Substitutions in a minibinder against a transposase InsH domain protein

The target is a transposase InsH N-terminal domain-containing protein from Eubacteriales.

Target sequence: MYDMAESQMTLYDYVQPFGGTLDENNRWVKLAKEIDWQEMERHYAGNFGRAGNQALPLRMAFGSLVIRQALELSDRQTVQMIRENPYLQYFIGMTSFSHTAPFVAHSMVGFRQRIPQEQVDKAVKLFKRISRQCEREQ

Starting minibinder sequence: SEEAERLYKKYASQPLEVLQEAFKEGKGLEAVEELIKYYEIQIAKTPSPQYKKFYQSQLEAQKKLKARLQ

Structure prediction before any mutation:
């Protein structure tokens, strides 16, 4: 019985170590669908002055700042939450769950320098609106 | 290089969403193969050992998915 379930791939299998499907009603999934990641990439990816900055997608940097502010975390706590939460890993653009954090807490200093706080504020405001909608629909 | 730029534009910002759409259209295997190439390019270009590890983990996941589709 479980052998049949393991042979069928879902989108969730790319992100979670336990299998299953990401809940489309999750607030981070909904927020990810409302952000224009390509527009953000086009506007801000080139603001990095070195090839190393271009090697990490803008979505990861911007999404991490949104997580930090939305959940009122420190830089270190943000990295820990991302490492432990498959919805947050999906939100920052990972295609599969990883037990290894994609960056260290100090990297977030650079993210803040290259992405306007105004954009983070907008996304956090949107997250809070989505969160209220999700609570009402329970 | 033109291929590298095309893959970057397609996958860098929304890799999982592009893959999802491709599976809905019956083009999942083709998209997985392109995403593997994208990650291989990023591994080759990235000077950071930590970011190489990130891209390597994503590459291995896509290789496993490719094997299951075949």
């Amino acid at each position: 019985m479980y052998d049949m379930a393991e042979s069928q791939m879902t989108l969730y299998d790319y992100v979670q170590p336990f299998g299953g499907t990401l809940d489309e009603n999750n607030r981070w999934v909904k927020l990810a669908k409302e952000i224009d990641w390509q527009e953000m990439e086009r506007h801000y990816a080139g603001n990095f002055g070195r090839a190393g900055n271009q090697a990490l997608p803008l979505r990861m940097a911007f999404g991490s700042l949104v997580i930090r502010q939305a959940l009122e975390l420190s830089d270190r706590q943000t990295v820990q939450m991302i490492r432990e939460n498959p919805y947050l890993q999906y939100f920052i653009g990972m295609t599969s769950f990883s037990h290894t954090a994609p960056f260290v807490a100090h990297s977030m200093v650079g993210f803040r320098q290259r992405i306007p706080q105004e954009q983070v504020d907008k996304a956090v405001k949107l997250f809070k609106r989505i969160s209220r909608q999700c609570e009402r629909e329970q | 290089s033109e291929e590298a730029e095309r893959l970057y534009k397609k996958y860098a910002s929304q890799p999982l969403e592009v893959l999802q759409e491709a599976f809905k259209e019956g083009k999942g295997l083709e998209a997985v193969e392109e995403l593997i190439k994208y990650y291989e390019i990023q591994i080759a270009k990235t000077p950071s050992p930590q970011y190489k590890k990130f891209y390597q983990s994503q590459l291995e996941a896509q290789k496993k998915l490719k094997a299951r589709l075949q």

All structures and binding effects described here come from computation, with none measured in the laboratory.

Design 1. E17D/F23L, both in the binder's helix 2, scores far below the starting sequence in the prediction. Binder E17 makes a salt bridge with target R59 and both hydrogen-bonds to and rests against target Y90, while binder F23 has no steady contact. The variant cannot be placed reliably on the target. Aspartate keeps the charge but may be too short to reach both partners, although F23L could also contribute. The starting sequence remains the current lead.

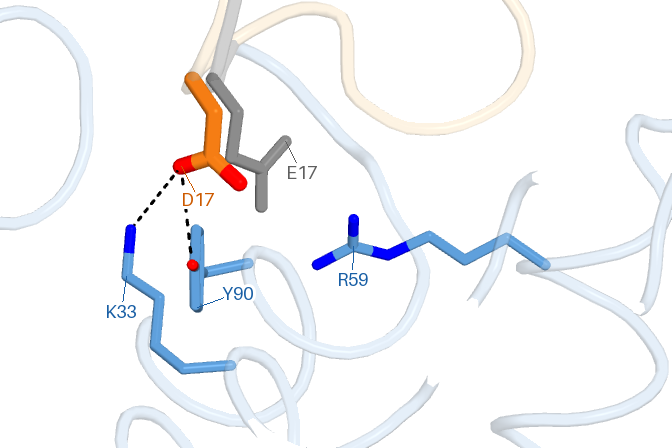
E17D beside target K33, R59 and Y90, with the old side chain in gray, the new one in orange and target residues in blue. The close-ups each come from a single predicted structure, whose polar contacts are dashed; some don't hold up in repeat predictions, and the text doesn't count them.

Design 2. Q20R, also in helix 2, leaves the ranking essentially unchanged. The glutamine only grazes target L11, whereas the arginine forms a salt bridge with target E24. Pairing charges costs them some of their hydration, which may explain why the new bridge brings no net benefit. Q20 stays.

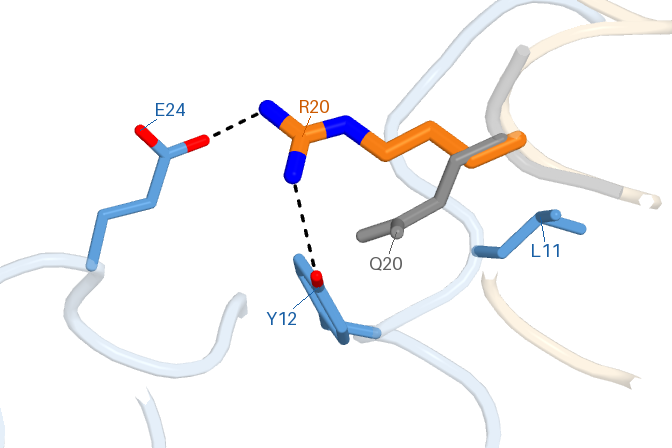
Q20R with target L11, Y12 and E24.

Design 3. Q14R, in the loop between helices 1 and 2, comes out ahead in the prediction. Both side chains lie against target W37, and arginine's long, flat, positively charged side chain may suit that aromatic ring better. Elsewhere, binder L16 gains contact with target P17 and binder F23 with target V15, so the benefit could be partly indirect. The Q14R design becomes the current lead.

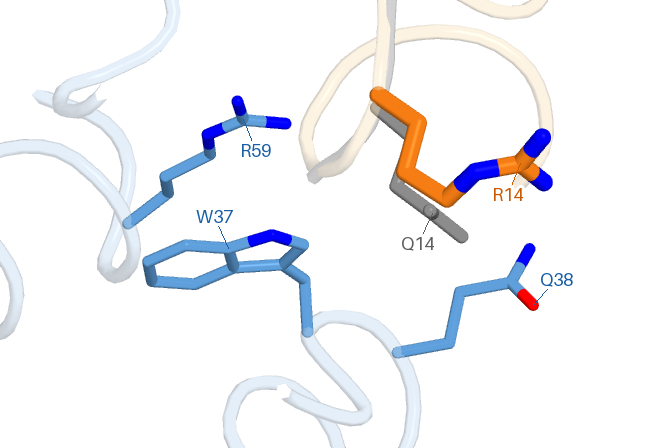
Q14R with target W37, Q38 and R59.

Design 4. K9R/Q20R, in helices 1 and 2, ranks worse than the current lead. Binder position 9 only brushes target Q38 with either side chain. In this background, binder Q20 lies against target V15 and hydrogen-bonds to its backbone, and arginine trades these contacts for the salt bridge to target E24. The binder shifts, bringing its P47 against target Q54 but losing the contacts gained in design 3. That rearrangement may be the cost, though it cannot be assigned to one substitution. Neither is kept.

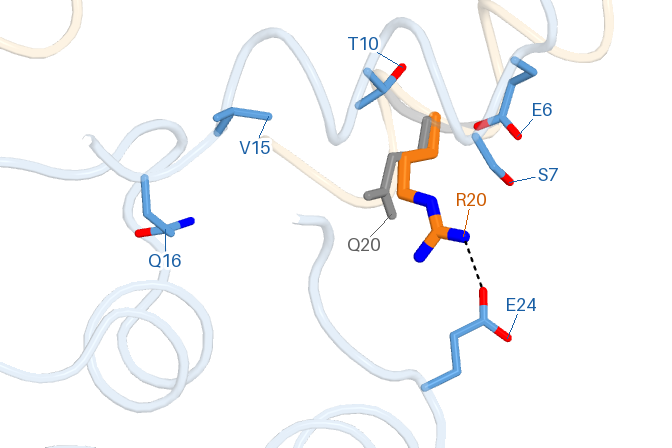
Q20R among target T10, V15, Q16 and E24.

Design 5. A61N, in helix 4, is predicted to bind worse. The alanine hardly reaches target S96, while the asparagine meets target Y14 and S96 and forms hydrogen bonds with both. Binder R14 also gains contact with target Q38. These added contacts do not explain the loss, a reminder that a busier interface need not rank higher. A61 is retained.

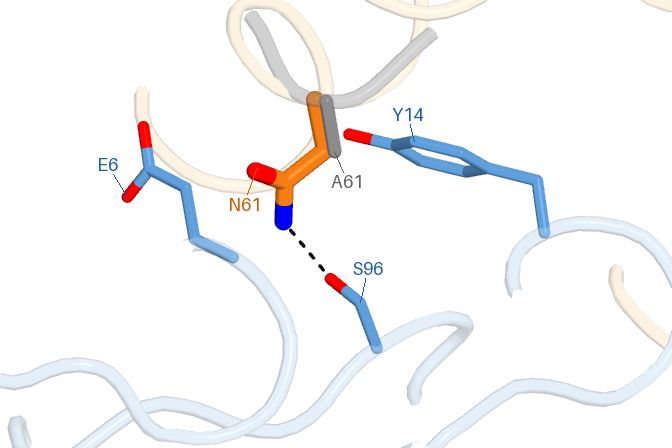
A61N with target E6, Y14 and S96.

Design 6. Q58V, in helix 4, brings a large predicted loss. The glutamine hydrogen-bonds to both the backbone and the side chain of target T95. Valine is short and nonpolar, cannot make these bonds and holds no steady contact. Their removal probably outweighs a new contact between binder Q50 and target V104, and the current lead stands.

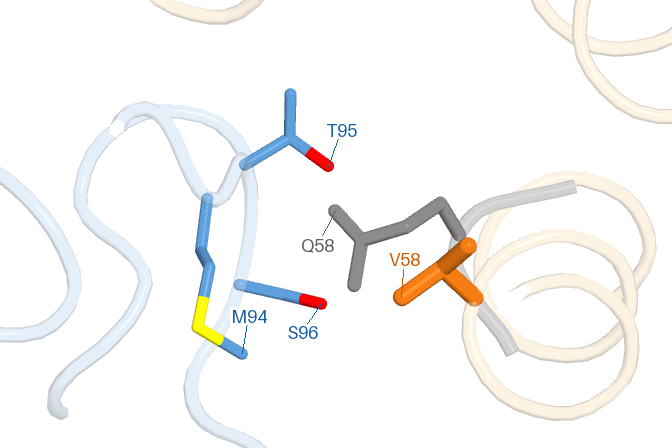
Q58V beside target M94, T95 and S96.

Design 7. With P15Y, at the start of helix 2, the design falls far behind in the prediction. The proline sits against target T95, but the tyrosine variant has no dependable modelled position on the target. A large aromatic ring may not fit here, and proline's rigidity may also help shape the turn into the helix. P15 stays.

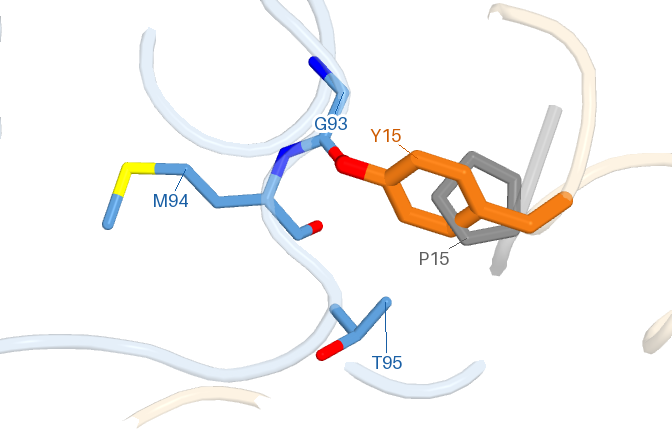
P15Y beside target G93, M94 and T95.

Design 8. K9S/L35N, in helices 1 and 3, scores below the current lead. The serine gives up a faint contact with target Q38, and binder position 35 skims target T95 before and after. Binder P15, L16 and L19 gain contacts with target G93, V15 and T95, respectively, while those gained in design 3 disappear. A polar asparagine might disturb the binder's own packing, but the contacts give no clear cause. Both substitutions are dropped.

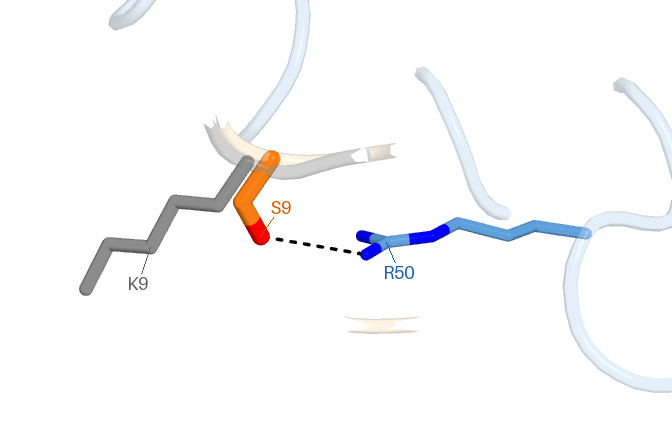
K9S shown with target R50.

Design 9. S57K, in helix 4, gives a predicted loss. The serine has no steady partner, and the lysine reaches only the fringes of target S96, S98 and T100. None of these offers a negative charge, so the lysine may approach the interface with little in return. Binder Q50 gains a hydrogen bond to the backbone of target V104, but S57K is not carried forward.

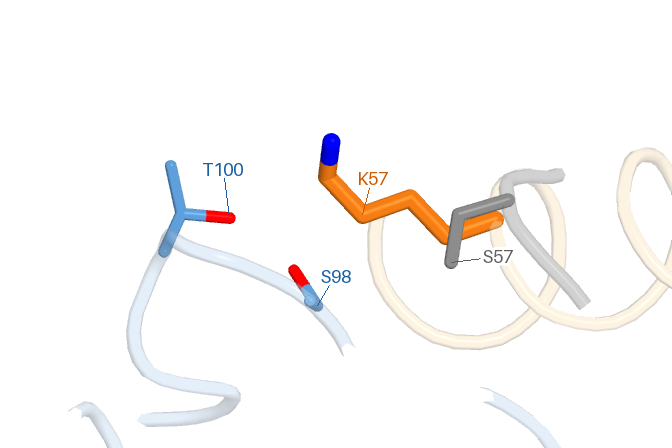
S57K near target S98 and T100.

Design 10. A12S/F54M, in the first loop and helix 4, gives a predicted gain. Binder A12 lightly touches target P57, and serine adds an equally light touch on target E41. Binder F54 lies against a hydrophobic patch of target L56, M60, M94 and P102, of which methionine keeps M60 and P102. Binder Y55 also loses its hydrogen bond to the backbone of target A55, so the contacts alone do not explain the gain. Flexible methionine may fit with less strain, or serine may suit the loop, but neither is tested alone. Both join Q14R in the new current lead.

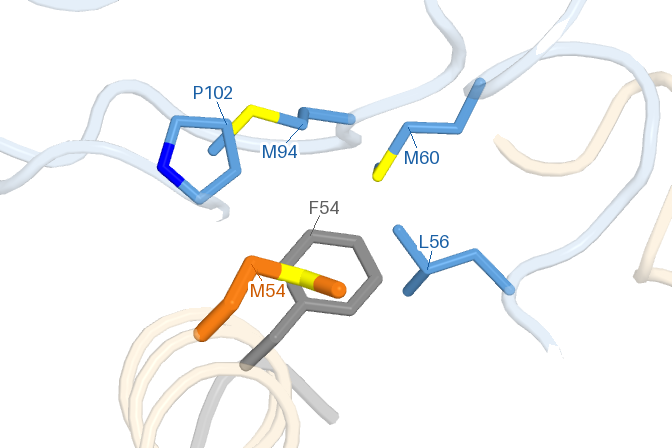
F54M among target L56, M60, M94 and P102.

Design 11. S13I/E17I, in the first loop and helix 2, ranks far worse. Binder S13 nestles against target W37 and Q38 and makes a backbone hydrogen bond with target R59, while binder E17 engages target R59 and Y90. With isoleucines, the prediction finds no convincing arrangement for the complex. Losing the glutamate's charge and reach is a plausible cause, consistent with design 1, but a branched residue could also crowd the loop. Neither substitution is kept.

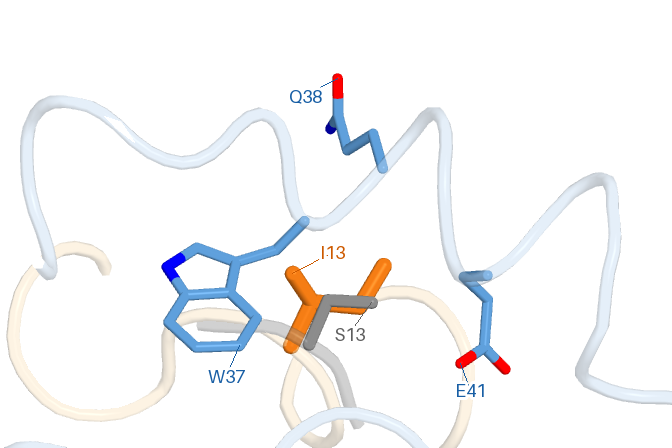
S13I with target W37, Q38 and E41.

Design 12. S13G/L19I, in the same loop and helix, comes out behind in the prediction. Glycine preserves the backbone hydrogen bond with target R59 but has no side chain to set against target W37 and Q38. Binder L19 has no steady contact, and isoleucine only grazes target V15. Binder R14 gains hydrogen bonds to the backbone of target A32, K33 and I35, while binder E17 loses its salt bridge. The lost packing and bridge may matter more than the new bonds. The current lead is unchanged.

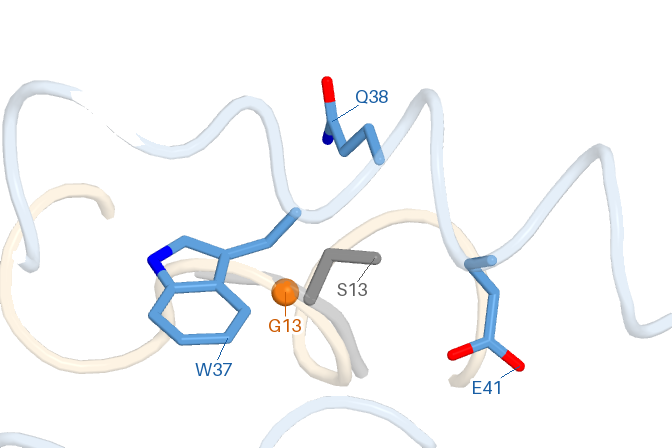
S13G with target W37, Q38 and E41.

Design 13. L16N/Y51M, in helices 2 and 4, ranks about level with the current lead. Binder L16 touches target Y14, Y90 and T95; asparagine exchanges Y14 for target P17 and hydrogen-bonds to the backbone of target M94. Binder Y51 lies against target L56 and F103 and hydrogen-bonds to target S107; methionine keeps only L56 and adds target M60 and P102. The binder shifts, with its P15 meeting target G93 and its M54 meeting target M94. Gains and losses appear to cancel, and the pair is not adopted.

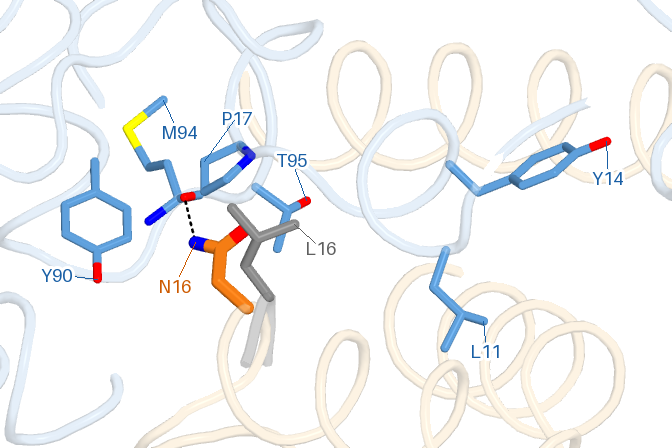
L16N among target Y14, P17, Y90, M94 and T95.

Design 14. S12R/P15M, in the first loop and at the start of helix 2, is predicted to bind far worse. Binder S12 skims target E41 and P57, and binder P15 rests on target T95. The variant's placement is too uncertain to assign new contacts, including any pairing of the arginine with E41. As in design 7, removing the proline may be responsible, though arginine's bulk could contribute. Both substitutions are discarded.

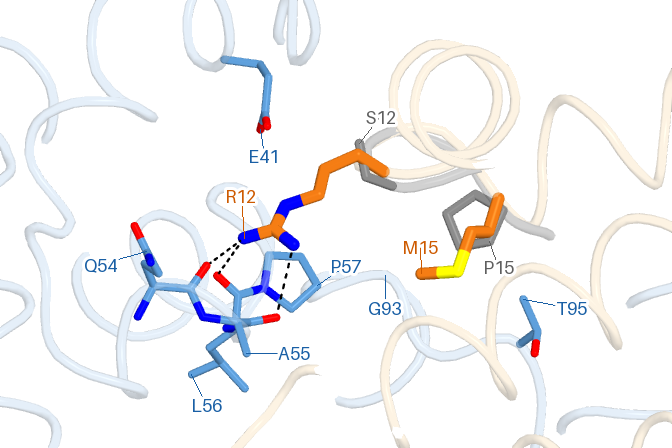
S12R/P15M with target E41, P57, G93 and T95.

Design 15. Q58S, in helix 4, scores far below the current lead. Here the glutamine lies against target M94 and hydrogen-bonds to the backbone of target T95 and S96 and to the T95 side chain. Serine scarcely reaches T95. Together with Q58V, this suggests that the position needs length as well as hydrogen-bonding groups. Q58 stays.

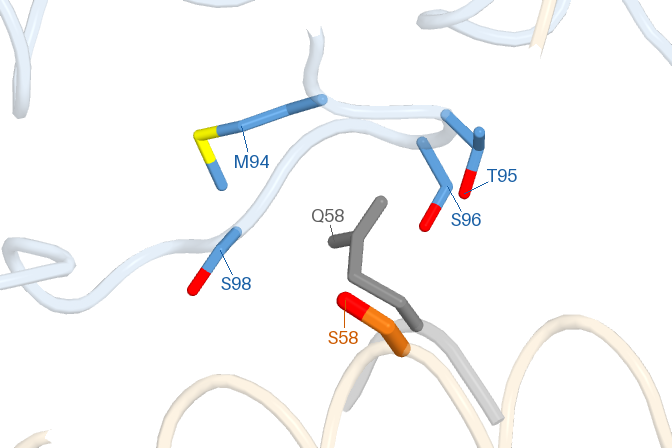
Q58S beside target M94, T95, S96 and S98.

Design 16. For S13F/K27L, in the first loop and helix 3, the predicted loss is large. Phenylalanine retains the serine's contacts with target W37, Q38 and R59, and binder position 27 has no steady partner either way. Binder L35 and Y51 even gain contacts with target T95 and A55, respectively. The contacts leave the result unexplained; crowding in the loop and the loss of a charge at position 27 are both possible causes. Neither substitution is kept.

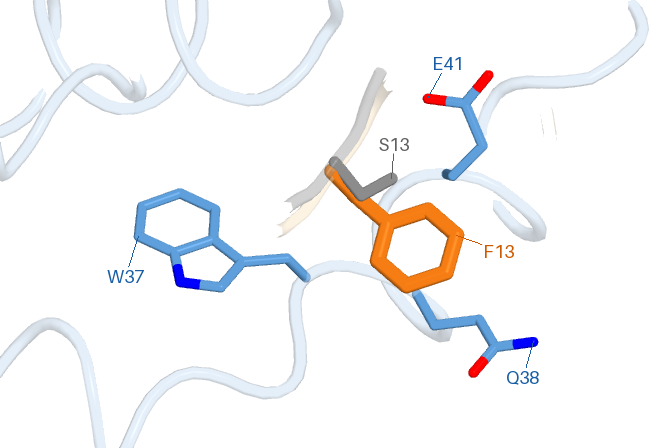
S13F with target W37, Q38 and E41.

The best design overall is design 10, which carries A12S/Q14R/F54M. It ranks far better than the starting sequence, and its interface is modelled with confidence.

Final sequence: SEEAERLYKKYSSRPLEVLQEAFKEGKGLEAVEELIKYYEIQIAKTPSPQYKKMYQSQLEAQKKLKARLQ

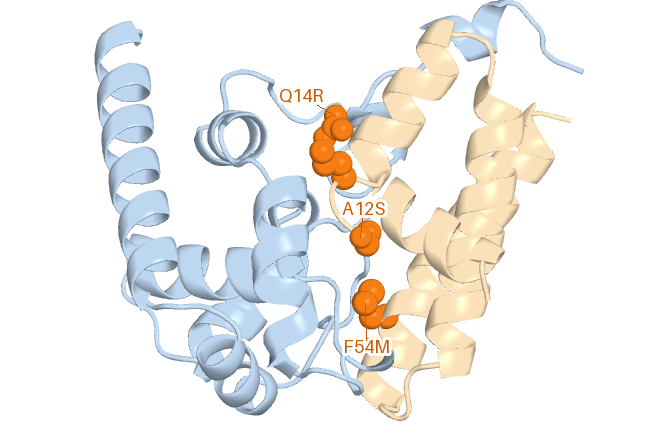
The whole final complex, with the target in pale blue, the binder in pale orange and the side chains of A12S/Q14R/F54M as orange spheres.

Against this target, the predictions favor long polar side chains at two binder positions. The clearest case is Q58, which hydrogen-bonds to the target loop at T95 and S96 and is replaced poorly by either valine or serine. Glutamate at binder position 17, reaching target R59 and Y90, also appears important, although it is only ever changed alongside another residue. Nearby, the predictions favor proline at binder position 15 against target T95, arginine at 14 against target W37 and, on evidence from paired substitutions, a small serine at 13 beside target W37 and Q38.

The target's hydrophobic surface around L56, M60, P102 and F103 is covered by binder Y51, M54 and Y55, with methionine at 54 favored in combination with serine at 12. Binder positions 16 and 51 show some latitude, since they can change together at no clear predicted cost. The predictions argue against shortening binder residues 17 or 58, replacing the proline at 15, or putting glycine or a bulky residue at 13. They also disfavor asparagine at binder position 61 and lysine at 57, even though both reach more of the target than the residues they replace.